The binder covers a largely hydrophobic surface on a Tify domain-containing protein from Acorus, formed by several helices and nearby loops and edged with charged side chains. It is a 73-residue minibinder of two helices, the first of which makes most of the contacts. All structures and effects described here are predictions from a structural model, plausible but unverified by experiment.

Target sequence: MRQTGSNSGLRFEREKMGSEPSEKTASDGLNLNVKTLLSTGLLEGISVRYIHHGRNKELPGIIKGVDYCCGCTECNFNQVFSARKFEAHAGSKSSHSNNHIFLKNGKSLHNVVKKLGDLSLESIGEVIEGVIGERPNFECYEAWKDEALESV

Starting binder: NELERLEKEELELRQQDFLINFYFIQLLQKAKKKGKSKENKKYIAKLKKEFQKYISIVEKGLREVRAKIKALQ

Here is the predicted structure of the unmutated complex.
């Protein structure tokens, strides 16, 4: 990790930490998936839409934990779905439901995870708010972090 | 102004806190699931050492910037 001055953040090289041992690095690279990001609470309460090919497969939702509260007129935010079940509730099926769940800024959750992973490997200067298009739920994330650190 | 500059610095440090914790907590959790071999225990110890090295710098920075912000209020 490179430490910058008093007015700058820090950068670290993720590939050095995740590449040793190499076989763990290959499979552990997939730990930057949507479910693990959601489990941090960083995106808790953020609005999403399921959107698939054709404009008639679309559902509004809100991130809750690792799942989604559906905002369609039938559910009215009273039903919680996994990503796969949210997609099925929209009347759609695919092998990549996270490519079809979008933030307000037009980025899919799959793309957000990729961008955040790339951010940790790139120079300092890009902020998480820029990636997700709105202020993260840092308070929910910090509560998760405190609990997660107790378990390791 | 000074308050705005400090608030930007705090936000940058919160971003670094998230990235470091997200990365290392996932690696640590995955490594713990792989069992208690000598090789795996050595790997976990290395991860914890690297995690502590990086996170202590960020935590110190956060304490300092938050103290300066409080002093302006």
């Amino acid at each position: 990790m490179r430490q910058t001055g008093s007015n700058s953040g820090l950068r670290f090289e993720r590939e050095k930490m995740g590449s040793e041992p190499s076989e763990k690095t290959a499979s552990d690279g997939l730990n930057l998936n949507v479910k693990t990001l959601l489990s941090t609470g960083l995106l808790e309460g953020i609005s999403v839409r399921y959107i698939h090919h054709g404009r008639n497969k679309e559902l509004p939702g809100i991130i809750k934990g690792v799942d989604y509260c559906c905002g369609c007129t039938e559910c009215n935010f009273n039903q919680v779905f996994s990503a796969r079940k949210f997609e099925a509730h929209a009347g759609s099926k695919s092998s990549h439901s996270n490519n079809h769940i979008f933030l307000k800024n037009g980025k899919s959750l799959h793309n957000v995870v990729k961008k955040l992973g790339d951010l940790s490997l790139e120079s300092i200067g890009e902020v998480i708010e820029g990636v997700i298009g709105e202020r993260p739920n840092f308070e929910c994330y910090e509560a998760w972090k405190d609990e997660a650190l107790e378990s390791v | 102004n000074e308050l705005e500059r400090l608030e930007k610095e705090e936000l940058e440090l919160r971003q670094q806190d998230f990235l470091i914790n997200f990365y290392f907590i996932q690696l640590l959790q995955k490594a713990k699931k792989k069992g208690k071999s000598k090789e795996n225990k050595k790997y976990i110890a290395k991860l914890k050492k690297e995690f502590q090295k990086y996170i202590s710098i960020v935590e110190k920075g956060l304490r300092e910037v938050r103290a300066k912000i409080k002093a302006l209020q």

Each mutant is made from the working design, the best so far, and compared with it. Swaps are always in the binder.

## Position 14

The first swap is arginine 14 to phenylalanine. This first-helix arginine rests on target Phe138 and forms a salt bridge with Glu142, close to the like-charged Arg135. The mutant is probably a worse binder and is dropped. It cannot be placed reliably on the target, but an aromatic ring may suit this charged spot less well than a flexible, polar side chain.

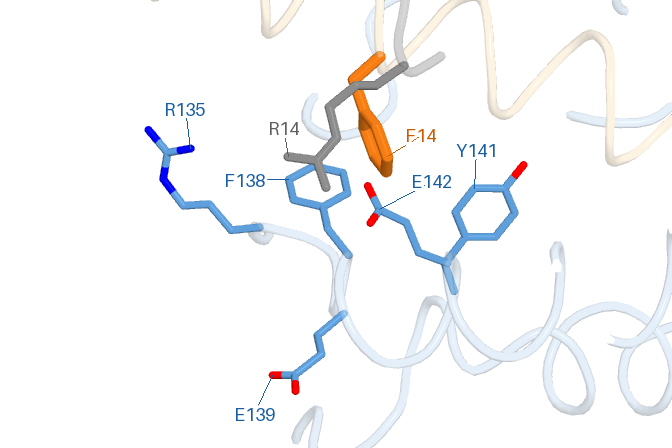
Arginine 14 (gray) to phenylalanine (orange), with target Arg135, Phe138 and Glu142 in blue. The close-ups each come from a single predicted structure, whose polar contacts are dashed; the description keeps to bonds found in a majority of the models.

## Position 16

Gln16 only grazes target Gly9 and Leu10. Following the swap of glutamine 16 to histidine, the binder is predicted to bind about as strongly as before, and glutamine stays. The mutant's placement is uncertain, though there is little contact here to lose.

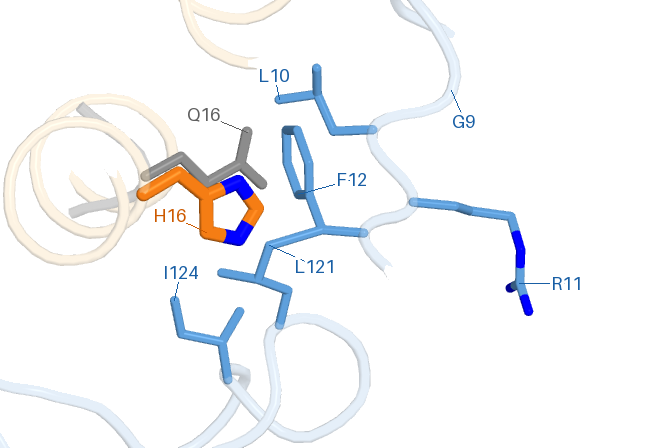
Glutamine 16 to histidine, near target Gly9, Leu10 and Phe12.

## Position 54

Here tyrosine 54 to valine is examined, on the second helix, where the ring lies against target Phe12 and Met17. Predicted binding is diminished, and the swap is discarded. No trustworthy complex emerges, so the cause is unclear; valine's poor fit in helices is one possibility.

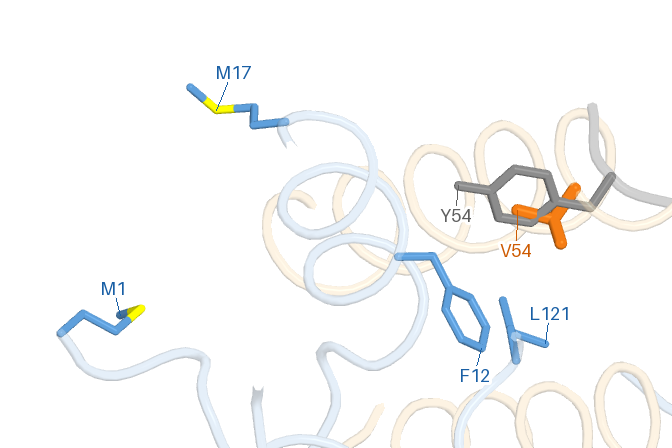
Tyrosine 54 to valine, with target Phe12 and Met17.

## Position 43

Tyrosine 43 to histidine alters a second-helix residue that just brushes target Glu20. This is probably a neutral change and is not kept. His43 finds no lasting partner, the binder shifts, and its Tyr23 leaves target Phe12, at no apparent cost.

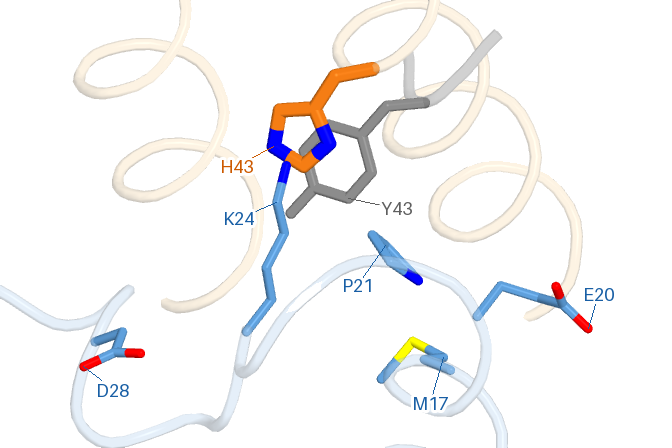
Tyrosine 43 to histidine, near target Glu20 and Lys24.

## Position 43 again

Following tyrosine 43 to arginine, at the same marginal contact with target Glu20, the binder is expected to bind much as before. Tyrosine stays. Arginine could pair with that glutamate but makes no steady contact, suggesting that this position contributes little.

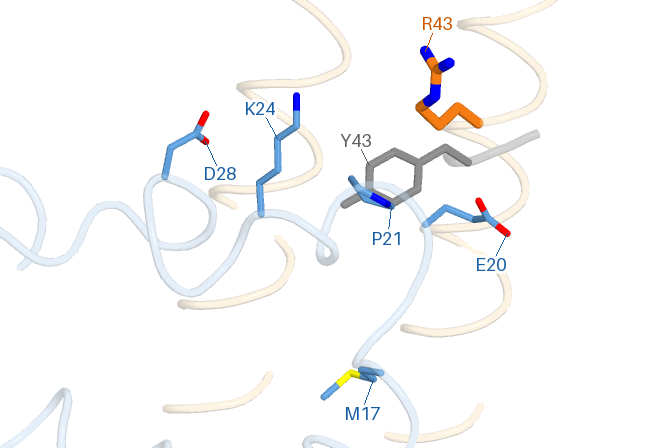
Tyrosine 43 to arginine, near target Glu20 and Asp28.

## Position 54 again

Here tyrosine 54 to glutamate is examined, replacing the ring that meets target Phe12 and Met17. Predicted binding is enhanced, and the mutant becomes the working design. Glu54 merely skims target Leu121, so contacts do not explain the gain. The ring seems dispensable, and glutamate may serve an exposed helical position better than valine.

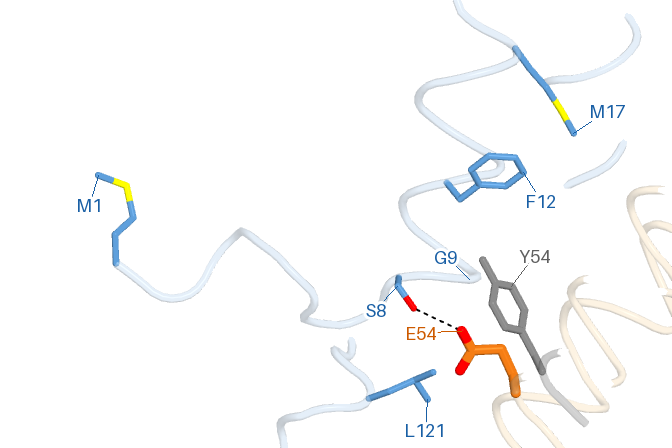
Tyrosine 54 to glutamate, with target Phe12, Met17 and Leu121.

## Position 19

Leucine 19 to tyrosine changes a first-helix residue lying against target Leu119 and Ile128. The mutant is probably a much better binder and is carried forward. Tyr19 keeps both contacts, reaches target Leu116 and hydrogen-bonds to its backbone. Binder Gln26 also gains a backbone hydrogen bond with target Asn31, although binder Phe18 loses target Leu37. A ring with a polar tip likely suits a site offering both leucines and an accessible backbone.

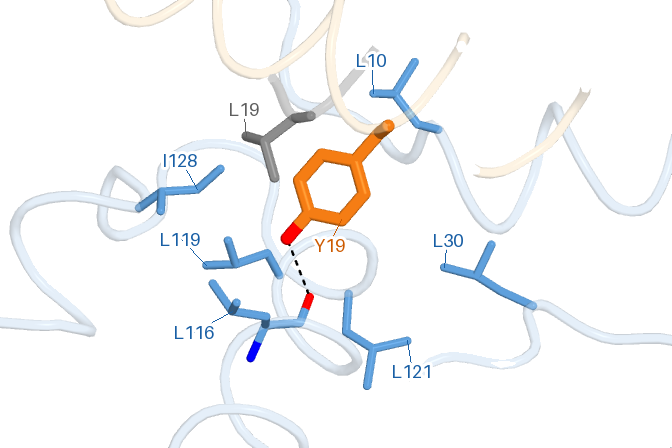
Leucine 19 to tyrosine, among target Leu116, Leu119 and Ile128.

## Positions 18, 22 and 46

This mutant combines phenylalanine 18 to valine, phenylalanine 22 to leucine and lysine 46 to leucine. On the target, Phe18 touches Thr40, Leu42, Ile128 and Tyr141, and Phe22 touches Leu30 to Leu32, Thr36 and Thr40; Lys46 has no regular partner. Following these swaps, modelled binding is about as strong as before, and none is kept.

The binder resettles. Val18 trades target Thr40 for Phe138, Leu22 holds target Leu30 and Thr40 and reaches Trp144, and Leu46 meets target Met17. New hydrophobic contacts may offset the lost rings.

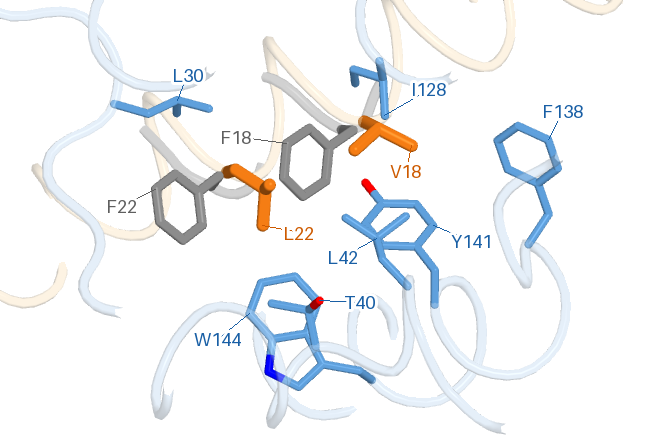
Phenylalanine 22 to leucine and phenylalanine 18 to valine, with target Leu30, Thr40, Tyr141 and Trp144.

## Position 25

Here isoleucine 25 to leucine is examined. The isoleucine nestles against Trp144, Ala148 and Leu149 on the target's last helix. Predicted binding is greatly diminished, so isoleucine stays. The mutant has no dependable placement, but since these residues are isomers, the site probably reads side-chain shape as well as hydrophobicity.

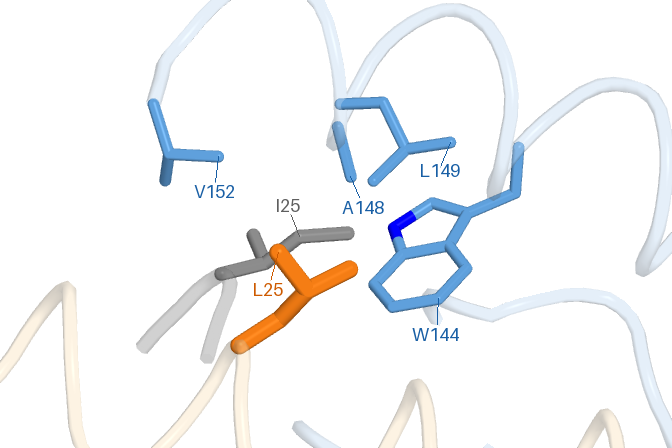
Isoleucine 25 to leucine, against target Trp144, Ala148 and Leu149.

## Positions 13, 14 and 61

Leucine 13 to phenylalanine, arginine 14 to glutamate and glycine 61 to valine come together. Of the original residues, only Arg14 steadily touches the target, at Phe138 and close to Arg135. The mutant is probably a much worse binder and is rejected. The binder moves, and none of the new residues holds a contact. Placing glutamate near target Glu142 could be unfavorable, but the swaps cannot be separated.

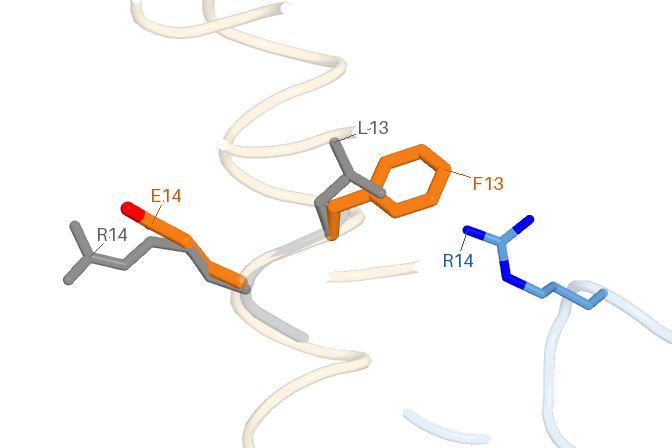
Arginine 14 to glutamate and leucine 13 to phenylalanine, with the old binder laid onto the new pose and the target's own Arg14 drawn.

## Position 61

Gly61, on the second helix, makes no stable target contact. Following glycine 61 to tryptophan, the binder is predicted to bind far more weakly, and glycine is retained. Trp61 meets target Arg2 and the binder is displaced. Added bulk here may disturb how the binder sits, which could also apply to the earlier valine.

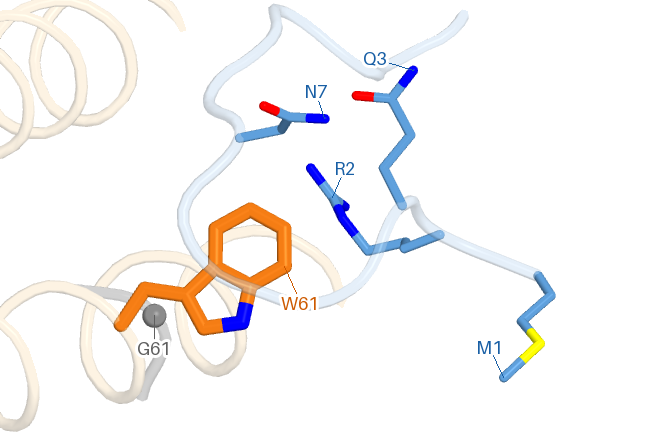
Glycine 61 to tryptophan, near target Met1, Arg2 and Gln3.

## Position 26

Here glutamine 26 to threonine is examined. The glutamine lies along target Asn31 and hydrogen-bonds to its backbone. Computed binding is sharply diminished, and the swap is dropped. Thr26 touches target Leu30 instead, and the binder shifts. Threonine is probably too short to make the same bond to this loop.

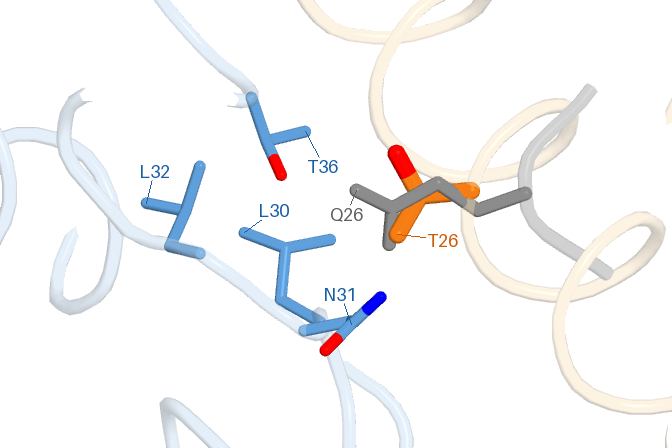
Glutamine 26 to threonine, beside target Leu30 and Asn31.

## Positions 16, 17 and 24

This mutant carries glutamine 16 to histidine, aspartate 17 to glutamate and phenylalanine 24 to glutamate. Gln16 grazes target Gly5 and Asn7, and Phe24 has no steady partner. Asp17 hydrogen-bonds to target Tyr141 and forms a salt bridge with Lys145, near Glu142. The result is probably a much worse binder, and it is set aside.

Its position on the target is unresolved. Histidine alone appeared neutral in an earlier design, so suspicion falls on the glutamates: one may overreach the aspartate's partners, and the other puts charge on a hydrophobic stretch of helix.

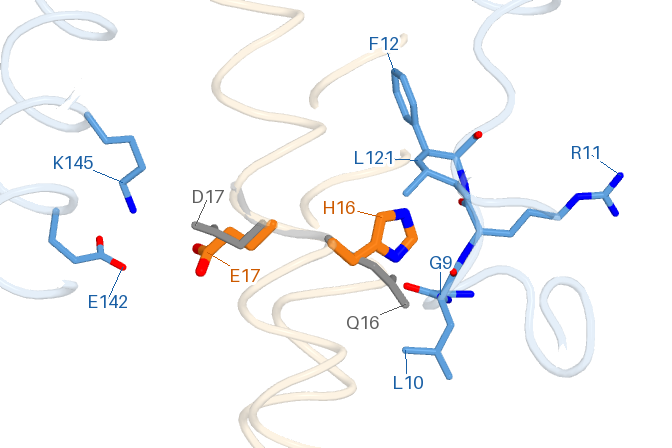
Glutamine 16 to histidine and aspartate 17 to glutamate, with target Leu10, Glu142 and Lys145.

## Position 15

Gln15 rests on target Val127 and Ile128 and hydrogen-bonds to the latter's backbone. Following glutamine 15 to methionine, the binder is predicted to bind much more strongly, giving a new working design. Met15 lies against target Ile128 and Phe138. As the binder adjusts, its Phe18 regains target Leu37 and its Tyr19 reaches target Ile124. A flexible, nonpolar chain probably suits this oily patch well enough to outweigh the lost hydrogen bond.

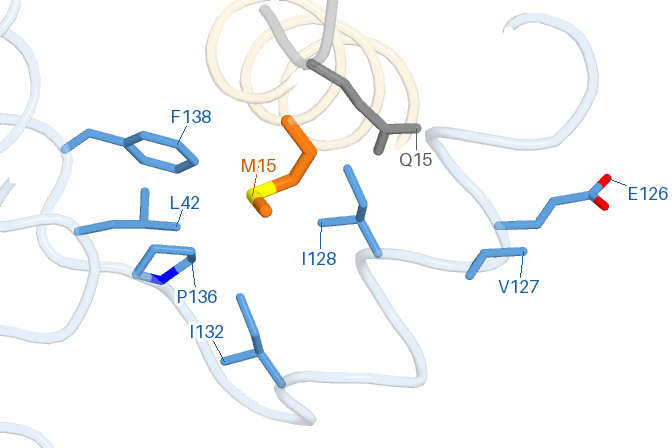
Glutamine 15 to methionine, among target Val127, Ile128 and Phe138.

## Positions 14, 21 and 22

Here arginine 14 to glutamine, asparagine 21 to methionine and phenylalanine 22 to valine are examined together. On the target, Arg14 engages Phe138 and Glu142, Asn21 touches Lys145, and Phe22 covers Leu32, Thr36, Leu37 and Thr40. Predicted binding is essentially unaffected, and the working design stands.

In a shifted complex, Gln14 keeps target Phe138 without the salt bridge, and Val22 retains only target Leu32. Met21 spreads across target Tyr141, Trp144, Lys145 and Leu149, perhaps compensating for those losses.

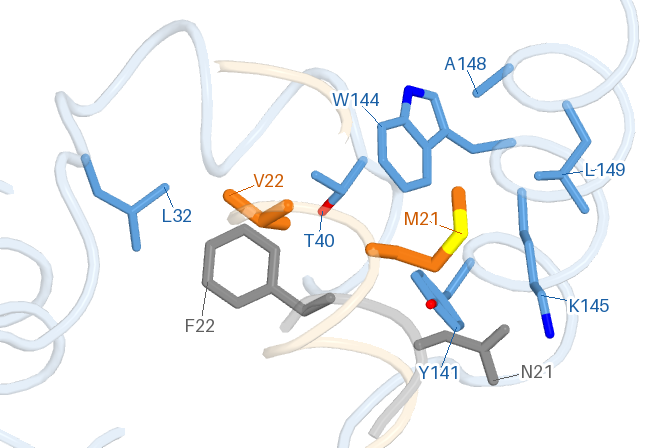
Phenylalanine 22 to valine and asparagine 21 to methionine, with target Leu32, Tyr141, Trp144 and Lys145.

## Positions 18, 29 and 51

Phenylalanine 18 to tryptophan is combined with glutamine 29 to lysine and phenylalanine 51 to tyrosine. Phe18 sits among target Leu37, Thr40, Leu42, Leu116 and Tyr141. Gln29 hydrogen-bonds to target Ser151 and touches Val152, and Phe51 meets target Leu149. The mutant is probably a better binder, and all three swaps are adopted.

With some repositioning, Trp18 keeps most of its hydrophobic neighbors, adds target Ile124 and hydrogen-bonds to Thr40. Lys29 keeps only target Val152, and Tyr51 stays on target Leu149. An indole, large but able to donate a hydrogen bond, plausibly suits this pocket, although no mutant isolates its effect.

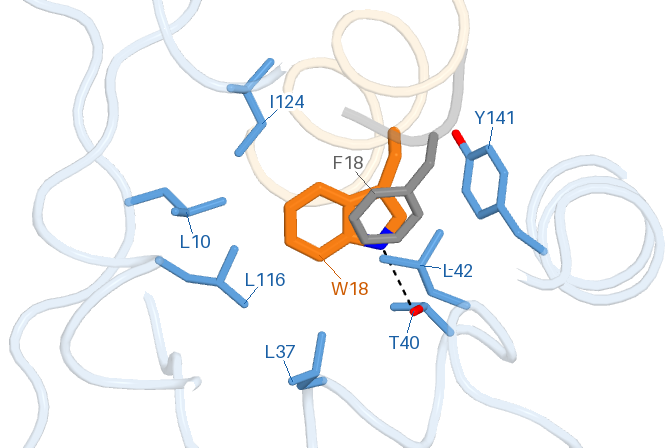
Phenylalanine 18 to tryptophan, among target Leu37, Thr40, Leu42, Ile124 and Tyr141.

## Position 12

Binder Glu12 leans on target Gly125. Following glutamate 12 to arginine, the binder is expected to bind about as strongly as before, and glutamate stays. Arg12 makes the same contact, so charge seems unimportant here, while binder Tyr23 and Phe24 lose target Phe12 without evident penalty.

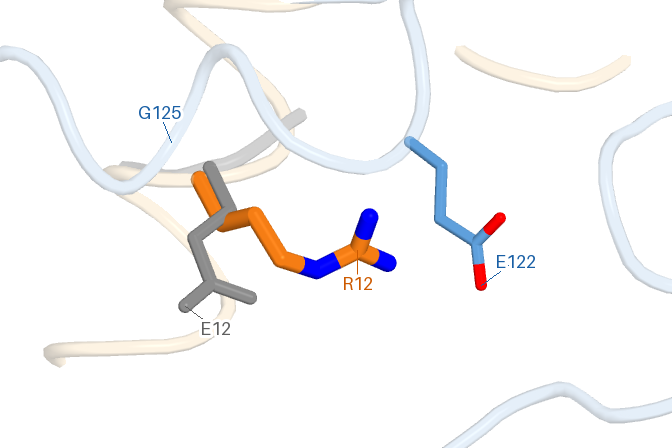
Glutamate 12 to arginine, near target Glu122 and Gly125.

## Position 36

Here lysine 36 to aspartate is examined, in the loop between the binder's helices, where lysine has no consistent target partner. Modelled binding is about unchanged, and the swap is not taken. Asp36 is likewise unengaged, which probably explains why reversing the charge matters little.

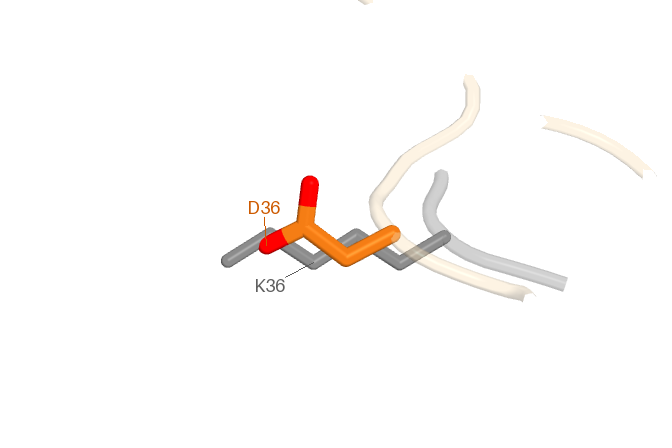
Lysine 36 to aspartate, with no target residue close enough to be drawn.

## What the predictions favor

The best design carries Met15, Trp18, Tyr19, Lys29, Tyr51 and Glu54. Its interface is confidently modelled, and it is predicted to bind far better than the starting binder.

Final binder: NELERLEKEELELRMQDWYINFYFIQLLKKAKKKGKSKENKKYIAKLKKEYQKEISIVEKGLREVRAKIKALQ

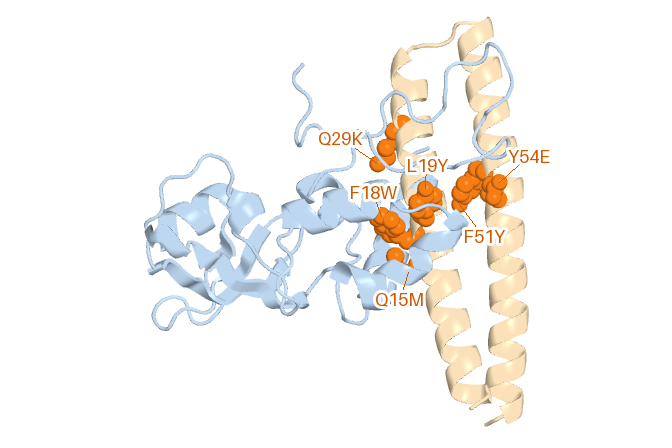
The final complex, with the target pale blue, the binder pale orange and the side chains that differ from the start as orange spheres.

The predictions favor a first helix with large hydrophobic side chains at its center. Methionine suits position 15, against target Leu42, Ile124, Val127, Ile128 and Phe138. Tyrosine suits position 19, which finally rests on target Phe12, Ser120, Leu121 and Ile124. Tryptophan at 18 fits between target Leu37 and Tyr141, though it was tested only alongside other swaps. Position 25 favors isoleucine against target Trp144, Ala148 and Leu149.

Around this core, the predictions favor polar residues of suitable reach: glutamine at 26 for the backbone of target Asn31 and, less certainly, aspartate at 17 for target Tyr141 and Lys145. Position 14 accepts arginine, or glutamine within a combined mutant. On the second helix, glutamate is preferred at 54 and glycine at 61, while positions 12, 36 and 43 appear tolerant.

The swaps to avoid, by these predictions, are phenylalanine at 14, leucine at 25, threonine at 26, valine at 54 and tryptophan at 61. Glutamate at 14, 17 or 24 is also suspect, although each appears only in combination.